Side-chain swaps in a minibinder against Ycf3

The target is photosystem I assembly protein Ycf3 from Nostoc punctiforme.

Target sequence: MPRTQKNDNFVDKSFTVMADIILKILPTNKKAKEAFVYYRDGMSAQAEGEYAEALEYYEEALTLEEDTNDRGYILYNMGLIYASNGDHNKALELYHQAIELNPRLPQALNNIAVIYHYQGEKEKEAGDNEAGEALFDQAADYWIRAIRMAPNNYIEAQNWLKTTGRSQIDVFF

Starting binder: MPERNTPISIFRRASRMADIIARIAETSRDPDDVRRAFRESPEGREYFSPESPPLVRRILQLFLLALIPLLLEEADDD

The predicted pose of the binder on its target:
Amino acid sequence: MPRTQKNDNFVDKSFTVMADIILKILPTNKKAKEAFVYYRDGMSAQAEGEYAEALEYYEEALTLEEDTNDRGYILYNMGLIYASNGDHNKALELYHQAIELNPRLPQALNNIAVIYHYQGEKEKEAGDNEAGEALFDQAADYWIRAIRMAPNNYIEAQNWLKTTGRSQIDVFF
Amino acid sequence: MPERNTPISIFRRASRMADIIARIAETSRDPDDVRRAFRESPEGREYFSPESPPLVRRILQLFLLALIPLLLEEADDD
């Protein structure tokens, strides 16, 4: 028999328990509860790899969600889906929308930087060192911003910034 | 600005908590050690900070206490 139920069972049970506690205990209005239910369903579909379904749920959550920070979280999750499918341009678009609505989202800043770093590596492999270095400079800018928000995180990025001599990292000691 | 305590924001923290305790449980099977290690993590210190509202801290504590047994229950069914 396939072993598909072990990790799936924990994820399914944990999402159910977490949602039940939130919906039962946390006082919130009906519209916010509806947006949350769509968001939870989007995360469940995303965890199962059902990306088209996840995006549909997230779009419904966006039609209902009024909190700009939470709209940012929804857009960020949509960006993760497109990044998983290799659509880096769409992922960047969604990550940028997310940080505009939720400026305290270092995960989005980090993921923007990862994409620019990847693109910079591709340009250098193709022989365009100047384009590659420019993309590395963009990656560094976004990583520095993420690190300023969460200075105990992104250790690999902090090390990369030091070893490549990119500015601003020596401000962190 | 402090993060709002909406259903989505709390669920996001709970999901992050689940990921972290799953990682801790790769090297510890003692529920008390897993709970303590999470509490000492940057996320644990943030989530259970005295600056967090008491209701939110209680909700997050209920998550932590519920998730660890679920995770460890799954561990040895190879």

Every complex described here is a computed model, so structures and binding outcomes alike are predictions rather than measurements.

1. What do A22E, E74D, D77N and D78Q do to the starting binder? The predicted effect is neutral, and the start remains the running best. In the binder's first helix, E22 gains a hydrogen bond to target N7, while terminal Q78 bonds to the backbone of target T4. The shorter D74, in the fourth helix, loses the hydrogen bond to target N9, so gains and losses may cancel.

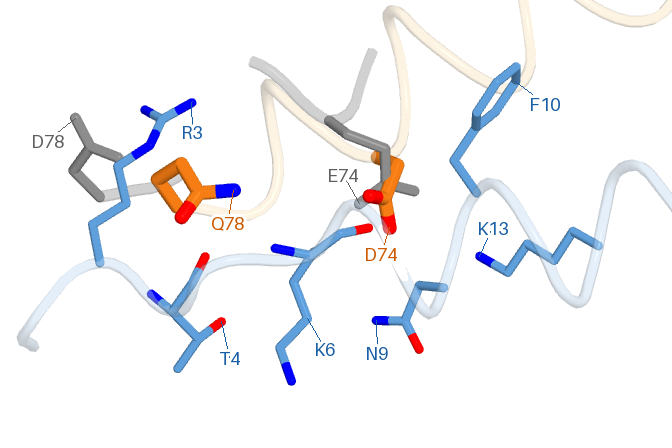
E74D and D78Q near target R3, T4 and N9, with old side chains gray, new ones orange and target residues blue. Here and below, any dashes link polar atoms that lie close in one sampled model; some don't hold up in repeat predictions, and the text doesn't count them.

2. How does a mutant with I8F, L71V, E74D and D77N fare? Its predicted effect is strongly negative, and it is dropped. Binder I8, in the first helix, nestles among target F36, Y39, D70, Y73 and I74. Phenylalanine trades target Y73 for E65, and the binder shifts. The ring may be too bulky here, and a new salt bridge from binder D74 to target K6 does not rescue the mutant.

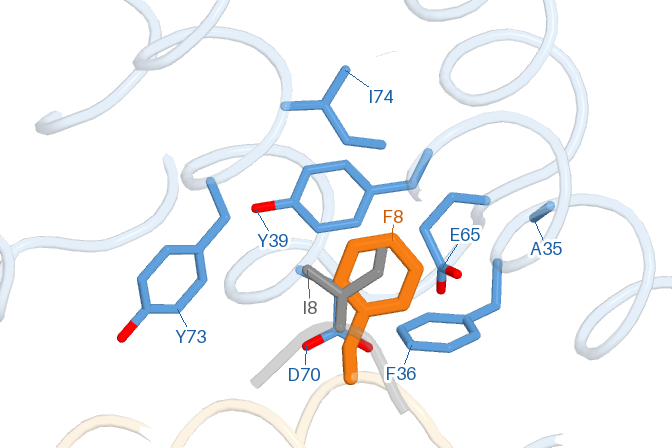
I8F among target F36, Y39, E65, Y73 and I74.

3. What follows from P7L, F11L and A14V, all in the first helix? The predicted effect is strongly negative, so none is kept. Beforehand, binder P7 rests against target I22, L26, T28 and F36, while A14 meets target M18. Binder F11 fills a largely hydrophobic site that includes target F15, M18, F36 and M43. The mutant cannot be placed reliably, suggesting that shape matters here as well as hydrophobicity.

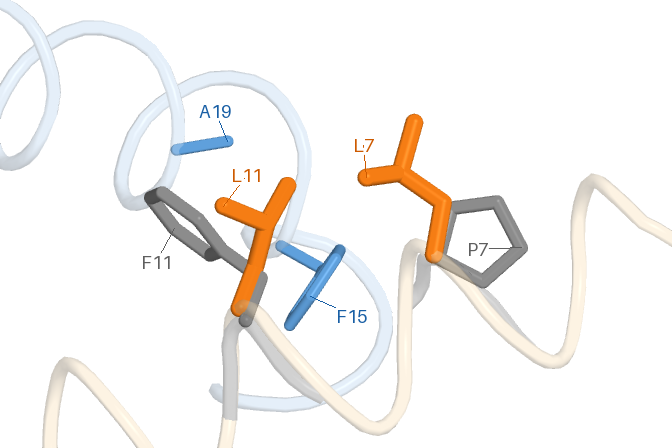
F11L and P7L near target F15 and A19, with the old binder overlaid on the new pose.

4. What if the swaps are M1E, T6Y, P7L and L70Y? A large negative effect is predicted, and the start stays. Binder T6, just before the first helix, originally hydrogen-bonds to target D70, and binder L70 lies against target F10 and K13. The new arrangement is too uncertain to read. P7L recurs, making it a suspect, but either bulky tyrosine could also be responsible.

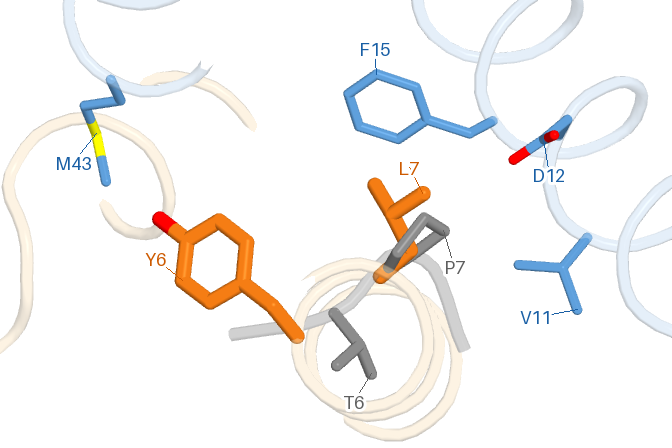
P7L and T6Y near target V11, D12, F15 and M43, with the old binder overlaid on the new pose.

5. Where do A18L, A22E, L55I and E74D lead? The predicted effect is positive, and all four enter the running best. Binder L18 retains alanine's contact with target F10, and D74 moves from target N9 to that same ring. In the fourth helix, I55 meets target I25 in place of P27, and binder L67 gains target M18. Better hydrophobic packing is plausible, though no single swap can take the credit.

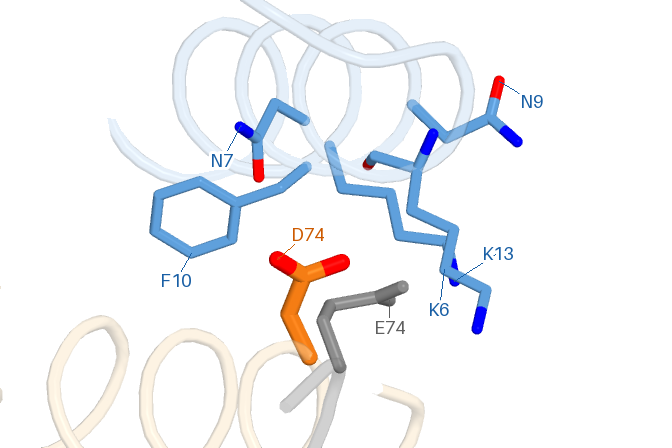
E74D beside target K6, N9, F10 and K13.

6. How does the running best respond to I8N, F11G and A14F? The predicted effect is sharply negative, and the swaps are discarded. No dependable model of the complex emerges. Asparagine puts a polar group where binder I8 met the target's aromatic rings, glycine removes the F11 side chain, and phenylalanine adds bulk beside target M18. Any of these could disrupt the first helix's fit.

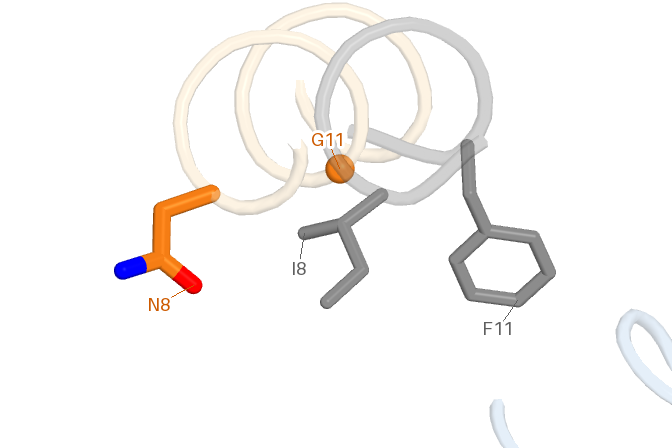
F11G and I8N, with the old binder overlaid on the new pose.

7. What comes of N5I, S15M, L18F and I55E? This set has a strongly negative predicted effect and is left behind. Binder M15 settles against target F15 and M43, and F18 reaches well beyond target F10. However, binder F11 loses target M18, binder I10 loses target L26, and charged E55 leaves target I25 for P27. Added bulk may displace the first helix, or glutamate may suit its nonpolar surroundings poorly.

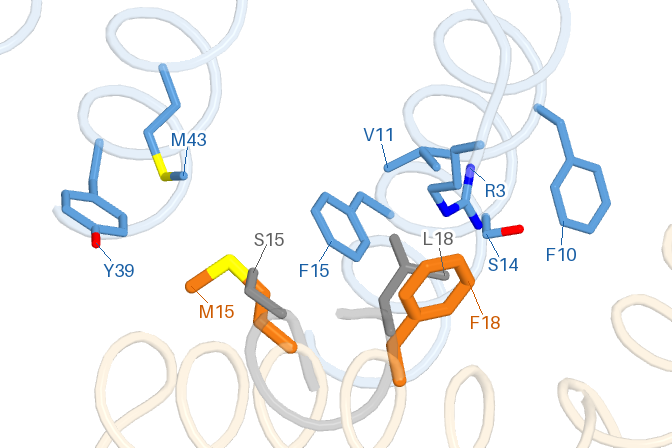
L18F and S15M with target F10, S14, F15 and M43.

8. What is the effect of R4P, P7A and D78Q? Little change is predicted, and the running best stands. The binder's opening loop loses the salt bridge from R4 to target D67, and A7 keeps only target F36 among proline's partners. These contacts may be dispensable, or offset by new ones such as binder M1 against target R104.

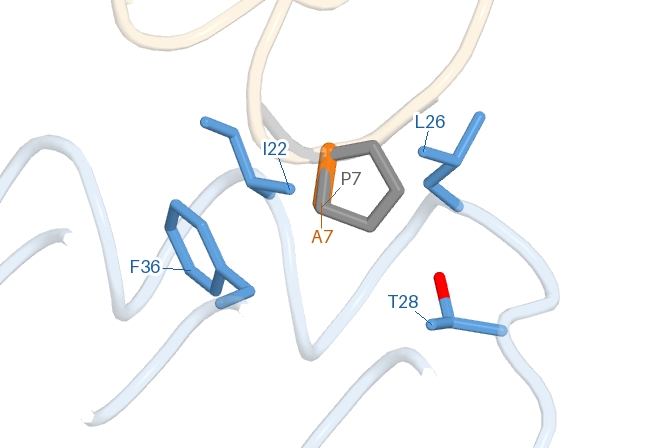
P7A beside target I22, L26, T28 and F36.

9. How do M1P, R39L, S52T and D77N compare with the running best? The predicted effect is neutral, and none is adopted. Binder positions 39, in the second helix, and 52, in a loop, make no lasting target contact in either form. Binder P1 gains target R104 while N77 gives up a backbone hydrogen bond with target K6, possibly an even trade.

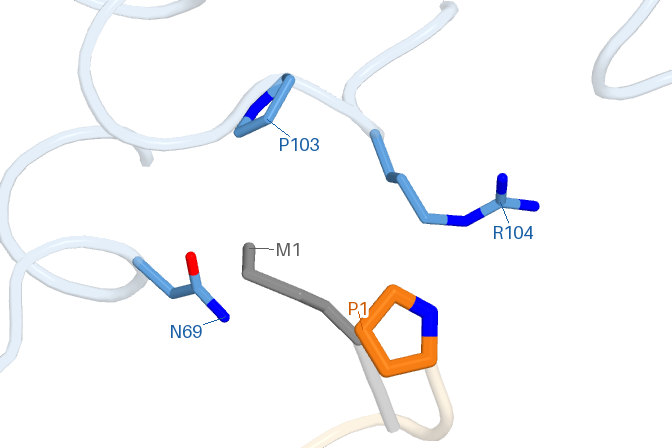
M1P near target N69, P103 and R104.

10. What happens with M1P, L71V, D77N and D78Q? A slightly negative effect is predicted, leaving the running best in place. Binder V71 touches target F10 as leucine did, and N77 and Q78 both engage target K6. Farther off, binder T6, P7 and F11 lose packing against target D70, I22 and R40 respectively, which may explain the small decline.

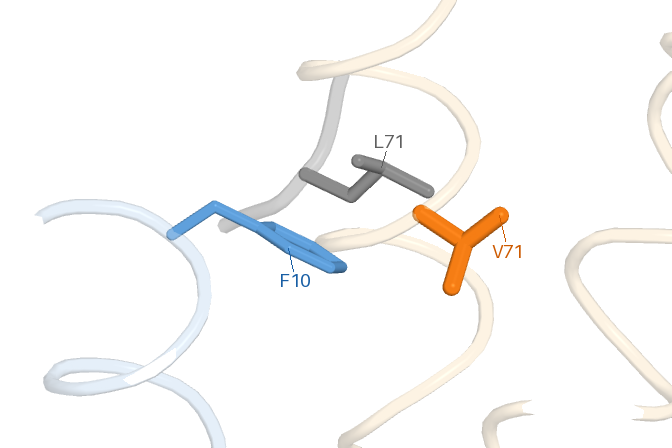
L71V beside target F10.

11. What do I8N, R12I, S15Y and D74W produce together? The predicted effect is heavily negative, and all are dropped. Binder I8 and R12 previously shared target Y73, S15 only grazed the target, and D74 met target F10. The mutant's placement is unreliable. I8N again accompanies a large loss, consistent with a need for a nonpolar side chain, although the other swaps cloud that inference.

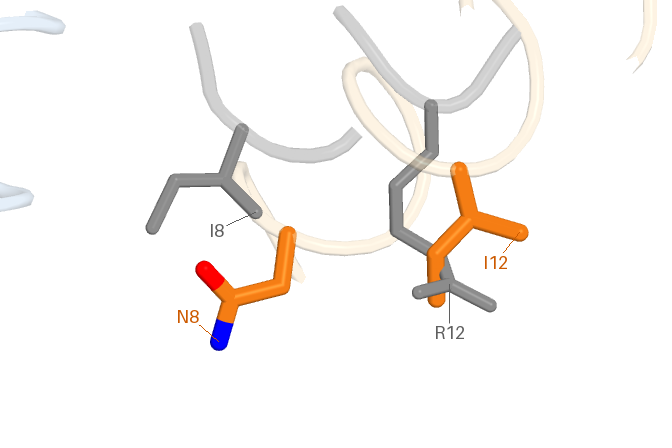
I8N and R12I, with the old binder overlaid on the new pose.

12. How does a mutant carrying S28E, S41T, L71V and D78Q perform? Its predicted effect is positive, and it becomes the running best. Binder loop positions 28 and 41 have no stable target partner before or after, V71 stays against target F10, and Q78 merely brushes target N7. The contacts do not explain the gain, and both L71V and D78Q also appear in the slightly negative mutant 10.

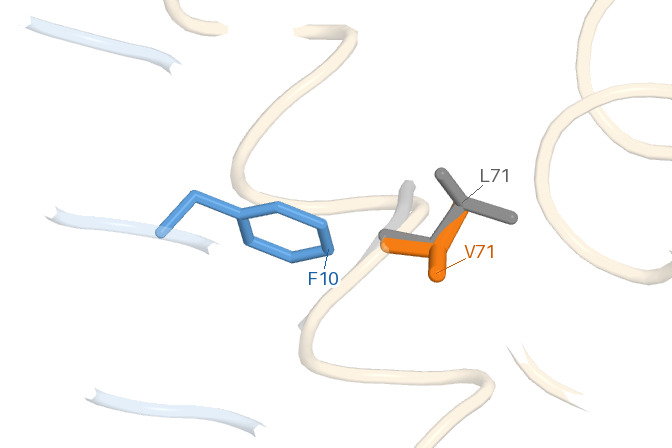
L71V next to target F10.

13. What results from E22Q, F63I and A75I? A positive effect is predicted, and all three carry forward. In the fourth helix, I63 keeps phenylalanine's partners, target M18, I21 and I22, while binder I55 gains target L26 and I59 gains target I22. The smaller side chain may let this helix settle closer. Binder Q22 also sheds a charge beside target F10, which could help, whereas I75 makes no lasting contact.

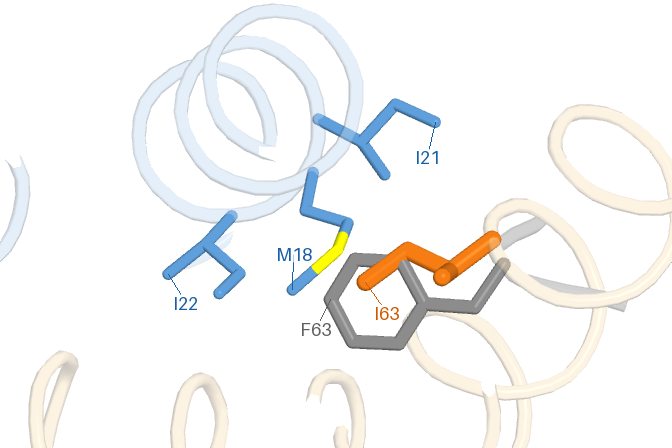
F63I against target M18, I21 and I22.

14. What about E3I, N5W, F11W and I55L? The predicted effect is negative, and the mutant is set aside. Binder W11 keeps all of phenylalanine's partners and adds target A19. However, binder I3 cannot make glutamate's hydrogen bond to target Y73, R4 loses its salt bridge to target D67, and L55 loses target L26. These losses may outweigh anything the larger ring offers.

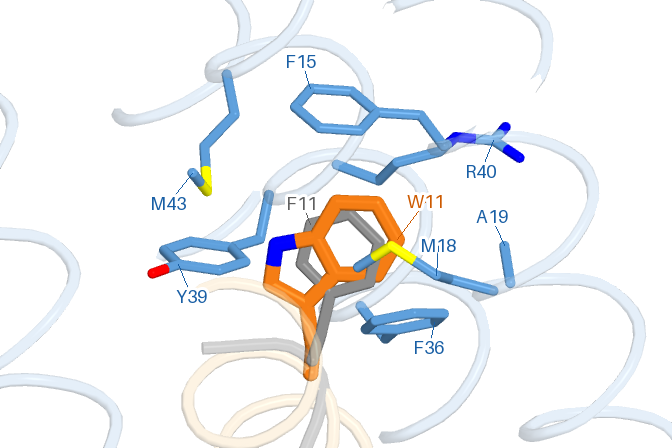
F11W among target F15, M18, A19, F36 and M43.

15. How do S15N, L18A, Q22V and R39L play out? The predicted effect is negligible, and the running best is unchanged. Binder A18 loses leucine's faint contacts and V22 lets go of target F10. Meanwhile, N15 meets target F15 and binder L70 picks up target F10, which may compensate.

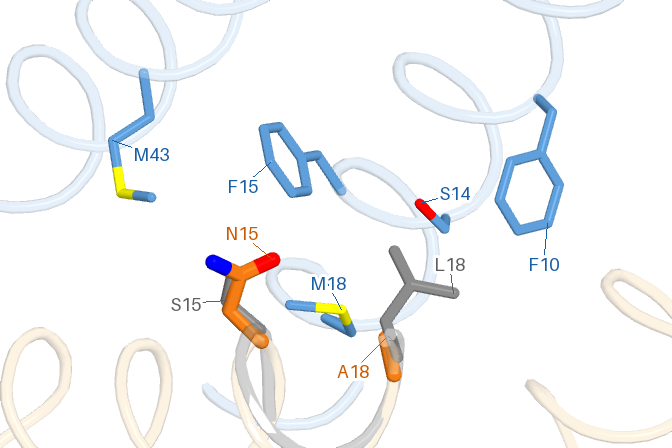
S15N and L18A near target F10, F15 and M18.

The overall best is mutant 13, which has a confidently modeled interface and is predicted to bind far better than the start. It carries A18L, A22Q, S28E, S41T, L55I, F63I, L71V, E74D, A75I and D78Q.

Final binder: MPERNTPISIFRRASRMLDIIQRIAETERDPDDVRRAFRETPEGREYFSPESPPIVRRILQLILLALIPLVLEDIDDQ

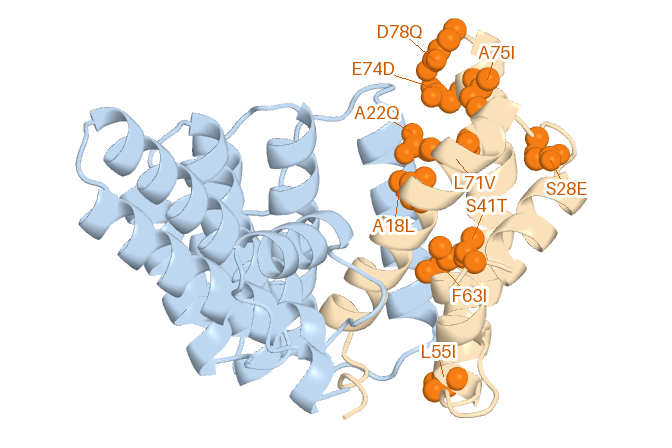
The final complex, with the target pale blue, the binder pale orange and side chains that differ from the start as orange spheres.

The predictions favor a binder that covers the target's hydrophobic surface with two helices, though grouped swaps make each preference an inference. On the first helix, they favor a compact residue at 7, isoleucine at 8 against target F36, Y39 and Y73, phenylalanine at 11 among target F15, M18 and M43, and a small alanine at 14. On the fourth, they favor aliphatic side chains at 55, 59, 62, 63 and 67 along target M18, I21, I22, I25 and L26.

At the rim, the favored design keeps hydrogen bonds from binder E3 and T6 to target Y73 and D70, while the R4 salt bridge appears optional. Binder positions 18, 22 and 71, near target F10, tolerate modest changes. The predictions disfavor combinations with leucine at 7, a polar or aromatic residue at 8, a replacement for F11, extra bulk at 14, large side chains at 15 or a negative charge at 55.